Biochemist: The target is Head Tail Connector Protein: MLEEIKNYLNITWEDEDIDNKLKSLIEQSKQSIKNLMGADIDFTKNLEMKELLFNRVRYAYNNAIEYFESNFAHEILRLQLQEGVKKLEK

The starting nanobody, numbered sequentially along its chain, is: QLQLVESGGGLVQAGGSLRLSCTASGSTFHMGWFRQGPGKEREFVAVISWSGTRTLYVDSVKGRFTISRDNAKNTLYLQMNSLKSEDTAVYYCAAMSRSNYRFAYWGKGTRVTVSS

This is the structural model for those sequences.
């Protein structure tokens, strides 16, 4: 996942401090999205959630995290509805 | 705690229309309509986000049913048009809990019977 996100952000150089920062932002973003959905998410199988994860990391990396939820509000609402329906089908 | 009360069910001829209402005892998060037909499992019908800006429908009702909400009145609606006999069911109003994002609050249901 780290390498996929570096490609997404156009980071083509090696830098240990950048890699450590991105690893931390990935874990923070996974937890934030799980909390927003009220569910455990497999980001390797759920491509819509993986895309949302990448966007959250991008916003956090670019010091813009305060705009993430408002800019993705409609996608977050749609995914919350889908997850809520899924929980009832088990 | 949060209570949901459905109304508007009844007997209607095929091709007819009904409007269901659900009044909540307080403010609500995402809400939805679910139904259980005779001898069937409960199924999703329609859900709507807390702001009313996003909706999802089961395919069998798309173009015929419209979910809406009036947050000033704490009321959820389902406009059912072009009703079919397979729409016969008990319709349940449900509200999602903000604490776990599950549909945790349910009404007792209102019966809709569609005659041919």
């Amino acid at each position: 996942m780290l390498e996929e996100i570096k490609n997404y952000l156009n980071i083509t150089w090696e830098d240990e401090d950048i890699d450590n920062k991105l690893k931390s932002l990935i874990e923070q973003s996974k937890q934030s999205i799980k909390n927003l959905m009220g569910a455990d998410i497999d980001f390797t199988k759920n491509l819509e959630m993986k895309e949302l994860l990448f966007n959250r990391v991008r916003y956090a990396y670019n010091n813009a995290i305060e705009y993430f939820e408002s800019n993705f509000a409609h996608e977050i609402l749609r995914l919350q509805l889908q997850e809520g329906v899924k929980k009832l089908e088990k | 705690q949060l209570q949901l009360v459905e109304s508007g069910g009844g007997l209607v001829q095929a091709g007819g229309s009904l409007r269901l209402s659900c009044t909540a005892s307080g403010s609500t998060f995402h809400m939805g309509w679910f139904r259980q037909g005779p001898g069937k499992e409960r199924e999703f019908v329609a859900v709507i986000s807390w702001s009313g800006t996003r909706t999802l429908y089961v395919d069998s009702v798309k173009g015929r049913f419209t979910i809406s909400r009036d947050n000033a009145k704490n009321t959820l609606y389902l406009q059912m048009n072009s009703l079919k006999s397979e729409d016969t069911a008990v319709y349940y109003c449900a509200a999602m809990s903000r604490s776990n994002y599950r549909f945790a609050y349910w009404g007792k249901g209102t019966r809709v019977t569609v005659s041919s």

Structural biologist: All structures and outcomes here are computed predictions, not laboratory measurements.

Biochemist: What does R54→I do in the nanobody?

Structural biologist: It is predicted to be very helpful, and this mutant becomes the working design. With arginine, the nanobody has no reliable placement, whereas isoleucine nestles against target H74, L77, R78 and L81. Removing a long, positive side chain near the target's R78 may be part of the benefit.

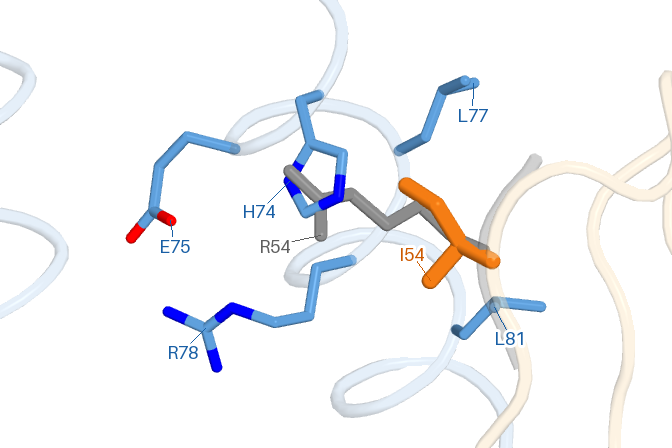
R54→I, with the old side chain gray, the new one orange, and target H74, L77, R78 and L81 blue. The close-ups each come from a single predicted structure, whose polar contacts are dashed; only those that persist from model to model count as bonds in the text.

Biochemist: What about Y101→E?

Structural biologist: Predicted binding is much weaker. The tyrosine lies against target L36, M37, G38 and Q80, and its backbone hydrogen-bonds to target K87. With glutamate, the placement becomes uncertain, probably because a charge suits this partly nonpolar patch poorly.

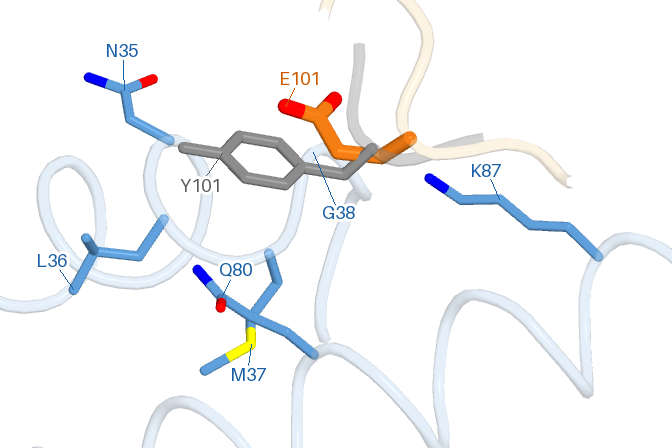
Y101→E beside target L36, M37, G38, Q80 and K87.

Biochemist: And F29→T?

Structural biologist: The predicted effect is negative. Phenylalanine only grazes target Q80, and threonine makes no consistent contact. So slight a contact does not readily explain the loss.

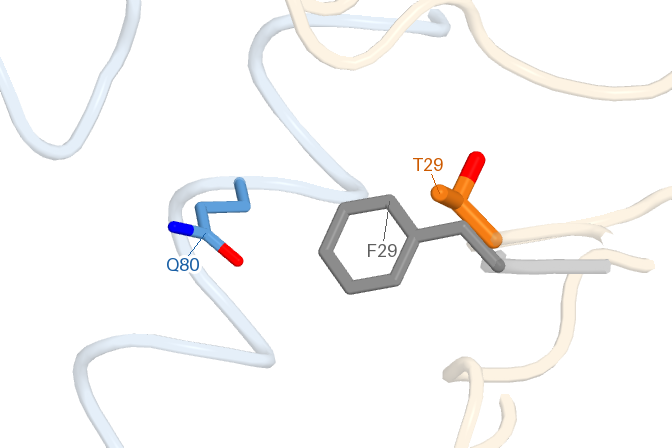
F29→T with target Q80.

Biochemist: How does V47→P fare?

Structural biologist: It is predicted to be very harmful. Valine touches target L81 and V85, while proline keeps only V85. Besides giving up a hydrophobic contact, proline may distort the nanobody's backbone.

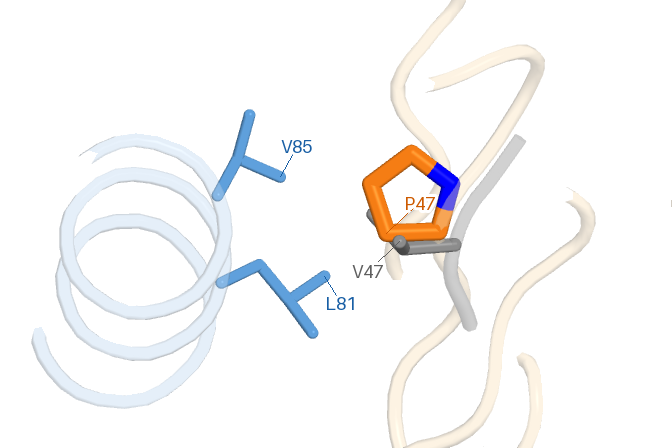
V47→P next to target L81 and V85.

Biochemist: What happens with F103→S?

Structural biologist: The predicted effect is strongly negative. The ring rests on target G84 and L88, and with serine no dependable binding arrangement emerges. Glycine leaves room on a helix surface for a large side chain, which serine is presumably too small and polar to replace.

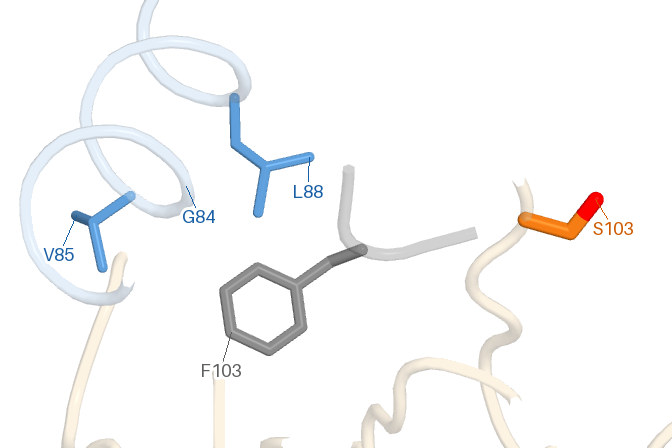
F103→S laid onto the earlier design's pose, with target G84, V85 and L88.

Biochemist: What about Y101→L?

Structural biologist: Predicted binding is stronger, so this substitution joins I54 in the working design. Leucine gives up target L36 but keeps M37, G38, Q80 and the backbone hydrogen bond to K87. It gains no partner, so my inference is that a smaller hydrophobic side chain fits here more comfortably.

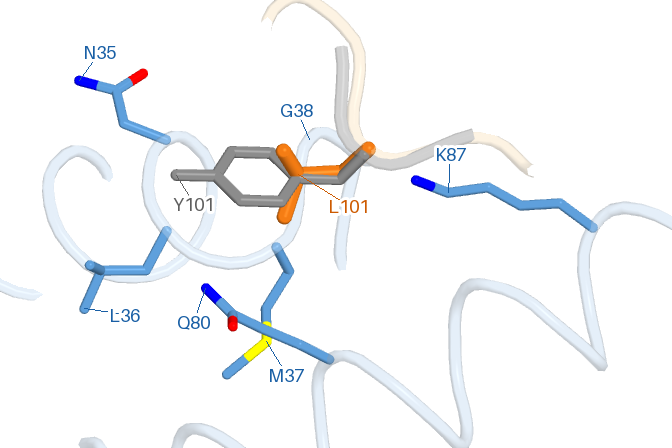
Y101→L beside target L36, M37, G38, Q80 and K87.

Biochemist: And L56→K?

Structural biologist: That is predicted to be harmful. Leucine sits against target L81 and Q82, while lysine finds no lasting partner. A flexible, charged side chain likely prefers solvent to the target's leucine.

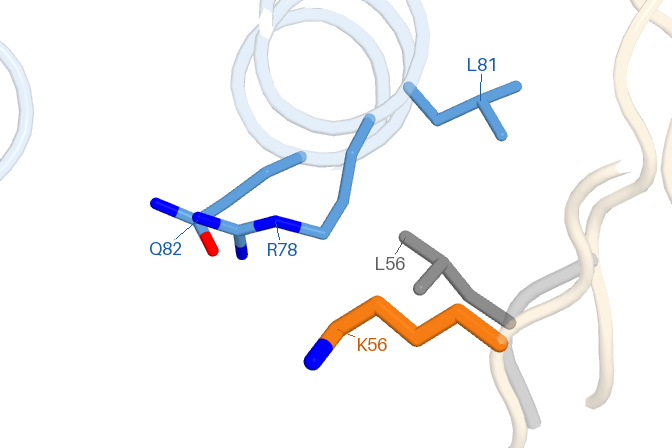
L56→K with target R78, L81 and Q82.

Biochemist: What does S49→I do?

Structural biologist: Predicted binding is far weaker. Serine contacts target L77, and isoleucine reaches L81 as well. However, nanobody I54 loses target L81, and nanobody L101 loses target G38. The extra bulk seems to gain a local contact by unsettling the wider interface.

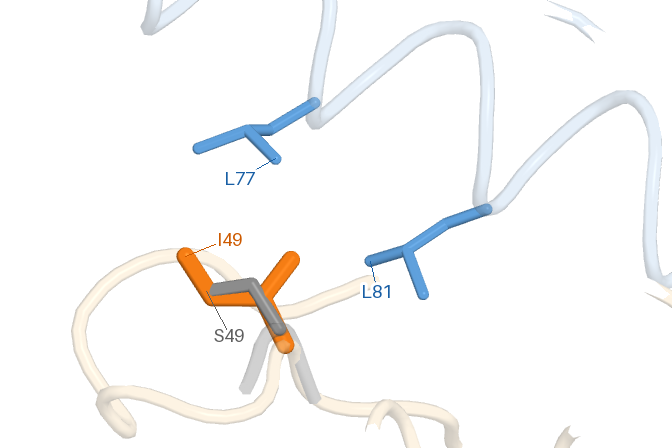
S49→I next to target L77 and L81.

Biochemist: How about I54→N?

Structural biologist: It is predicted to be harmless, though the working design keeps isoleucine. Asparagine loses target R78 and L81, retains H74 and L77, and adds a hydrogen bond to H74. That bond may offset the lost packing, suggesting this position need not be hydrophobic.

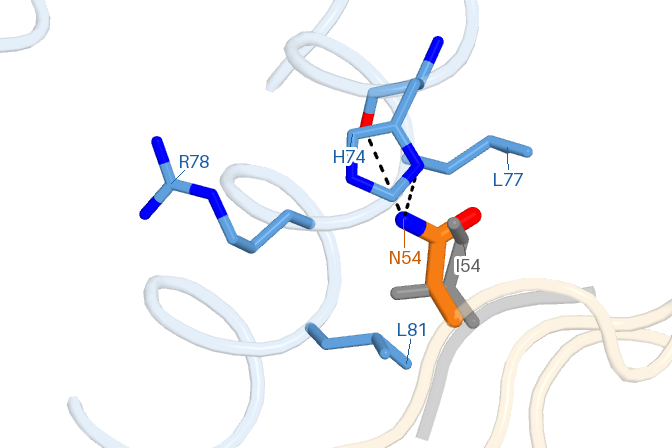
I54→N among target H74, L77, R78 and L81.

Biochemist: And W50→F?

Structural biologist: The predicted effect is neutral, so tryptophan stays. It skims target L77, and phenylalanine makes fuller contact there without an evident advantage.

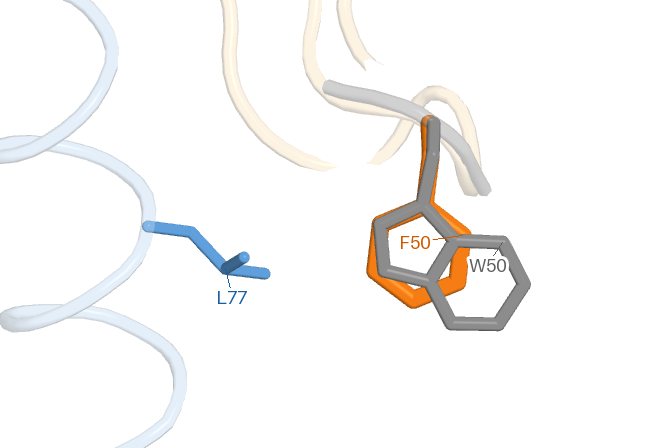
W50→F with target L77.

Biochemist: What happens with S51→D?

Structural biologist: The predicted effect is positive, and D51 enters the working design alongside I54 and L101. Serine has no persistent contact, and aspartate only brushes target L77, so the contacts leave the gain unexplained.

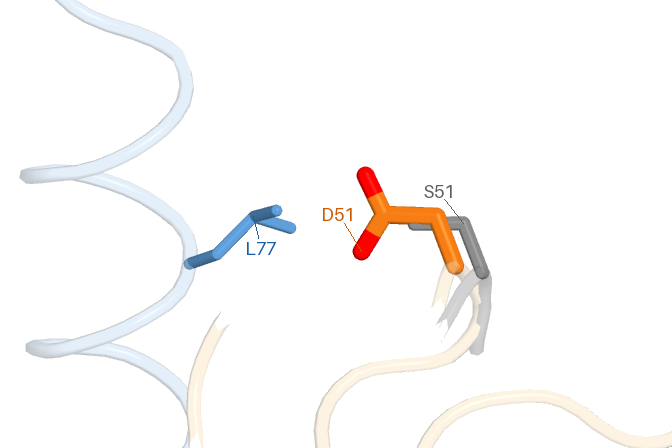
S51→D near target L77.

Biochemist: How does L101→S fare?

Structural biologist: Predicted binding is weaker. Serine hydrogen-bonds to the backbone of target M37, but the packing against M37, G38 and Q80 goes, as does the bond to K87. Nanobody R102 also has its positive charge close to that of target K87. One new hydrogen bond apparently cannot cover these costs.

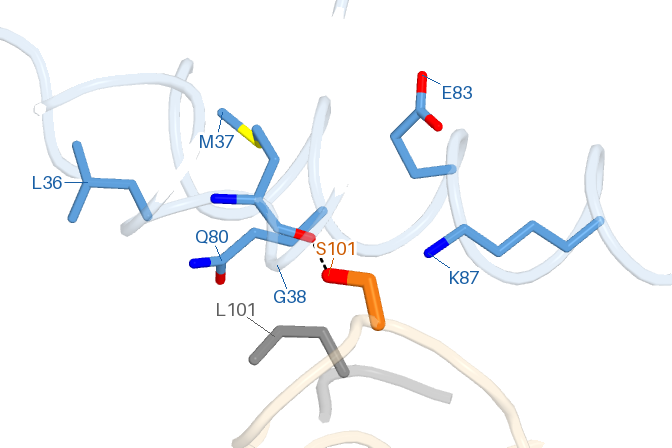
L101→S beside target M37, G38, Q80 and K87.

Biochemist: What about T53→V?

Structural biologist: Predicted binding is about the same, and threonine stays. These similarly shaped side chains both lean on target H74, so the hydroxyl appears dispensable.

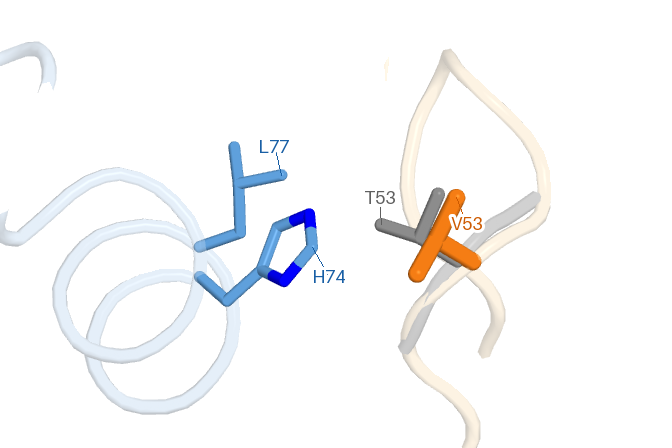
T53→V with target H74 and L77.

Biochemist: And W50→Y?

Structural biologist: It is predicted to be harmless, but is not carried forward. Like phenylalanine, tyrosine meets target L77 more fully than tryptophan does. All three aromatic side chains seem to serve about equally.

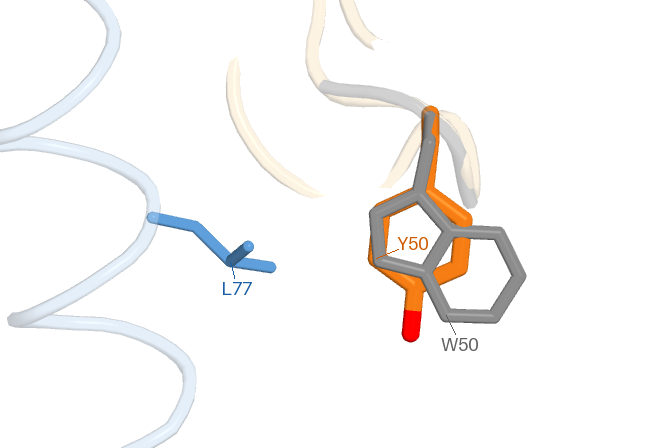
W50→Y next to target L77.

Biochemist: What does I48→M do?

Structural biologist: The predicted effect is neutral, and isoleucine remains. Either residue makes only glancing contact with target L81, which may be why the exchange matters little.

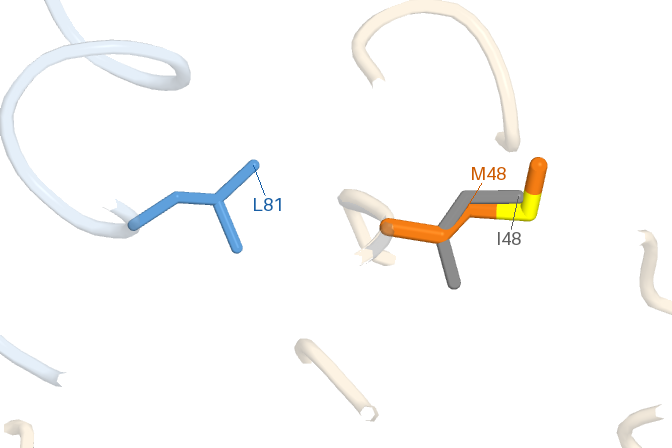
I48→M near target L81.

Biochemist: How about L56→G?

Structural biologist: This mutant has much weaker predicted binding. Glycine loses the contacts with target L81 and Q82, and nanobody L101 also slips off target Q80. Together with the lysine mutant, this suggests that leucine's packing helps seat the nanobody.

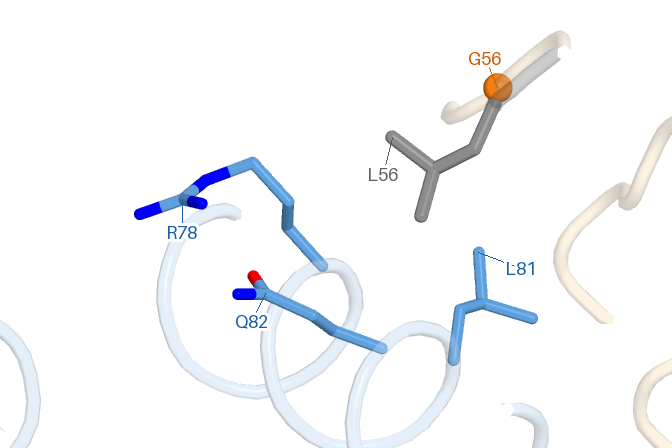
L56→G with target R78, L81 and Q82.

Biochemist: What happens with R102→Q?

Structural biologist: Predicted binding is essentially unchanged, so arginine stays. Both residues lie against target K87, a contact that apparently needs no charge on the nanobody's side.

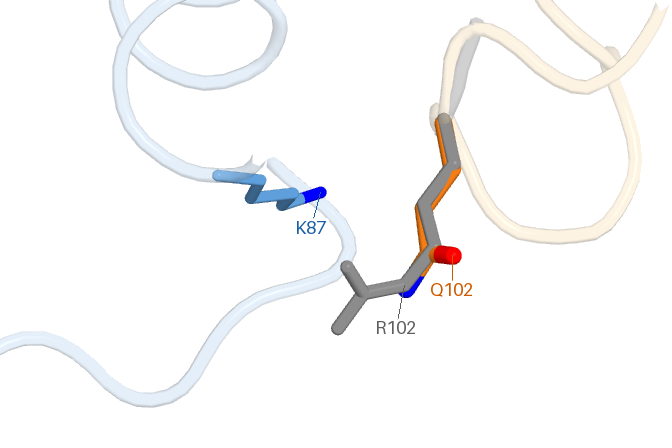
R102→Q beside target K87.

Biochemist: And F29→Q?

Structural biologist: It is predicted to be harmless, and phenylalanine is retained. The faint contact with target Q80 disappears, and the like charges of nanobody R102 and target K87 come close. Threonine loses the same contact in an earlier working design, so that loss alone does not explain their different outcomes.

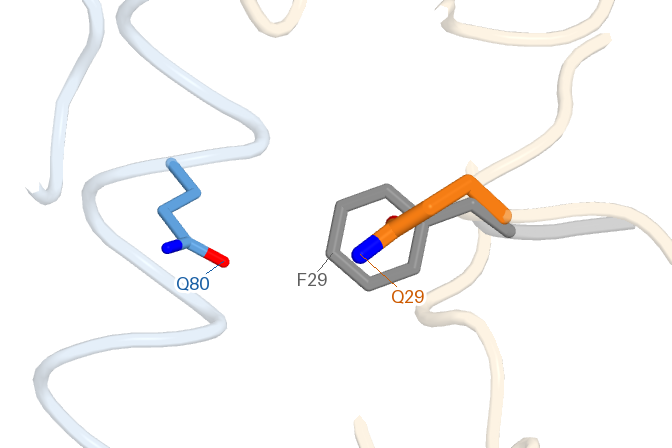
F29→Q with target Q80.

Biochemist: Which design ranks highest overall?

Structural biologist: The one carrying S51→D/R54→I/Y101→L, with far stronger predicted binding than the start and a confidently modelled interface. Its sequence is: QLQLVESGGGLVQAGGSLRLSCTASGSTFHMGWFRQGPGKEREFVAVISWDGTITLYVDSVKGRFTISRDNAKNTLYLQMNSLKSEDTAVYYCAAMSRSNLRFAYWGKGTRVTVSS

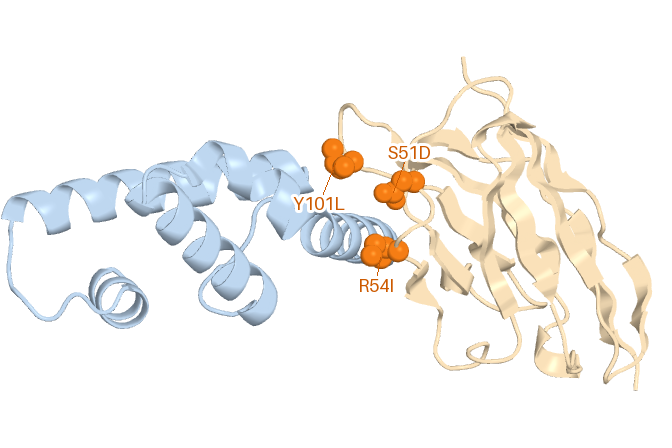
The whole final complex, with the target pale blue, the nanobody pale orange, and side chains that differ from the start as orange spheres.

Biochemist: What does this target want from a binder?

Structural biologist: The predictions favor covering its largely hydrophobic helical surface from H74 to L88. Nanobody V47 and L56 supply aliphatic side chains around target L81, and nanobody F103 lays a ring over target G84 and L88. At nanobody position 101, leucine does best of the residues tried against target M37, G38 and Q80. Position 54 accepts isoleucine or a hydrogen-bonding asparagine, 49 prefers small serine to isoleucine, and 51 prefers aspartate to serine for unclear reasons.

In the model, nanobody H30 also hydrogen-bonds to target Q80, F44 meets target V85, and F34 and W106 meet target L88, though no mutant tests them. Nanobody positions 48, 50, 53 and 102 tolerate the substitutions tried.

The predictions disfavor a binder with arginine at 54, proline at 47, threonine at 29 or branched bulk at 49. They also argue against trading hydrophobic side chains for charged or tiny ones at 56 and 101, or for serine at 103.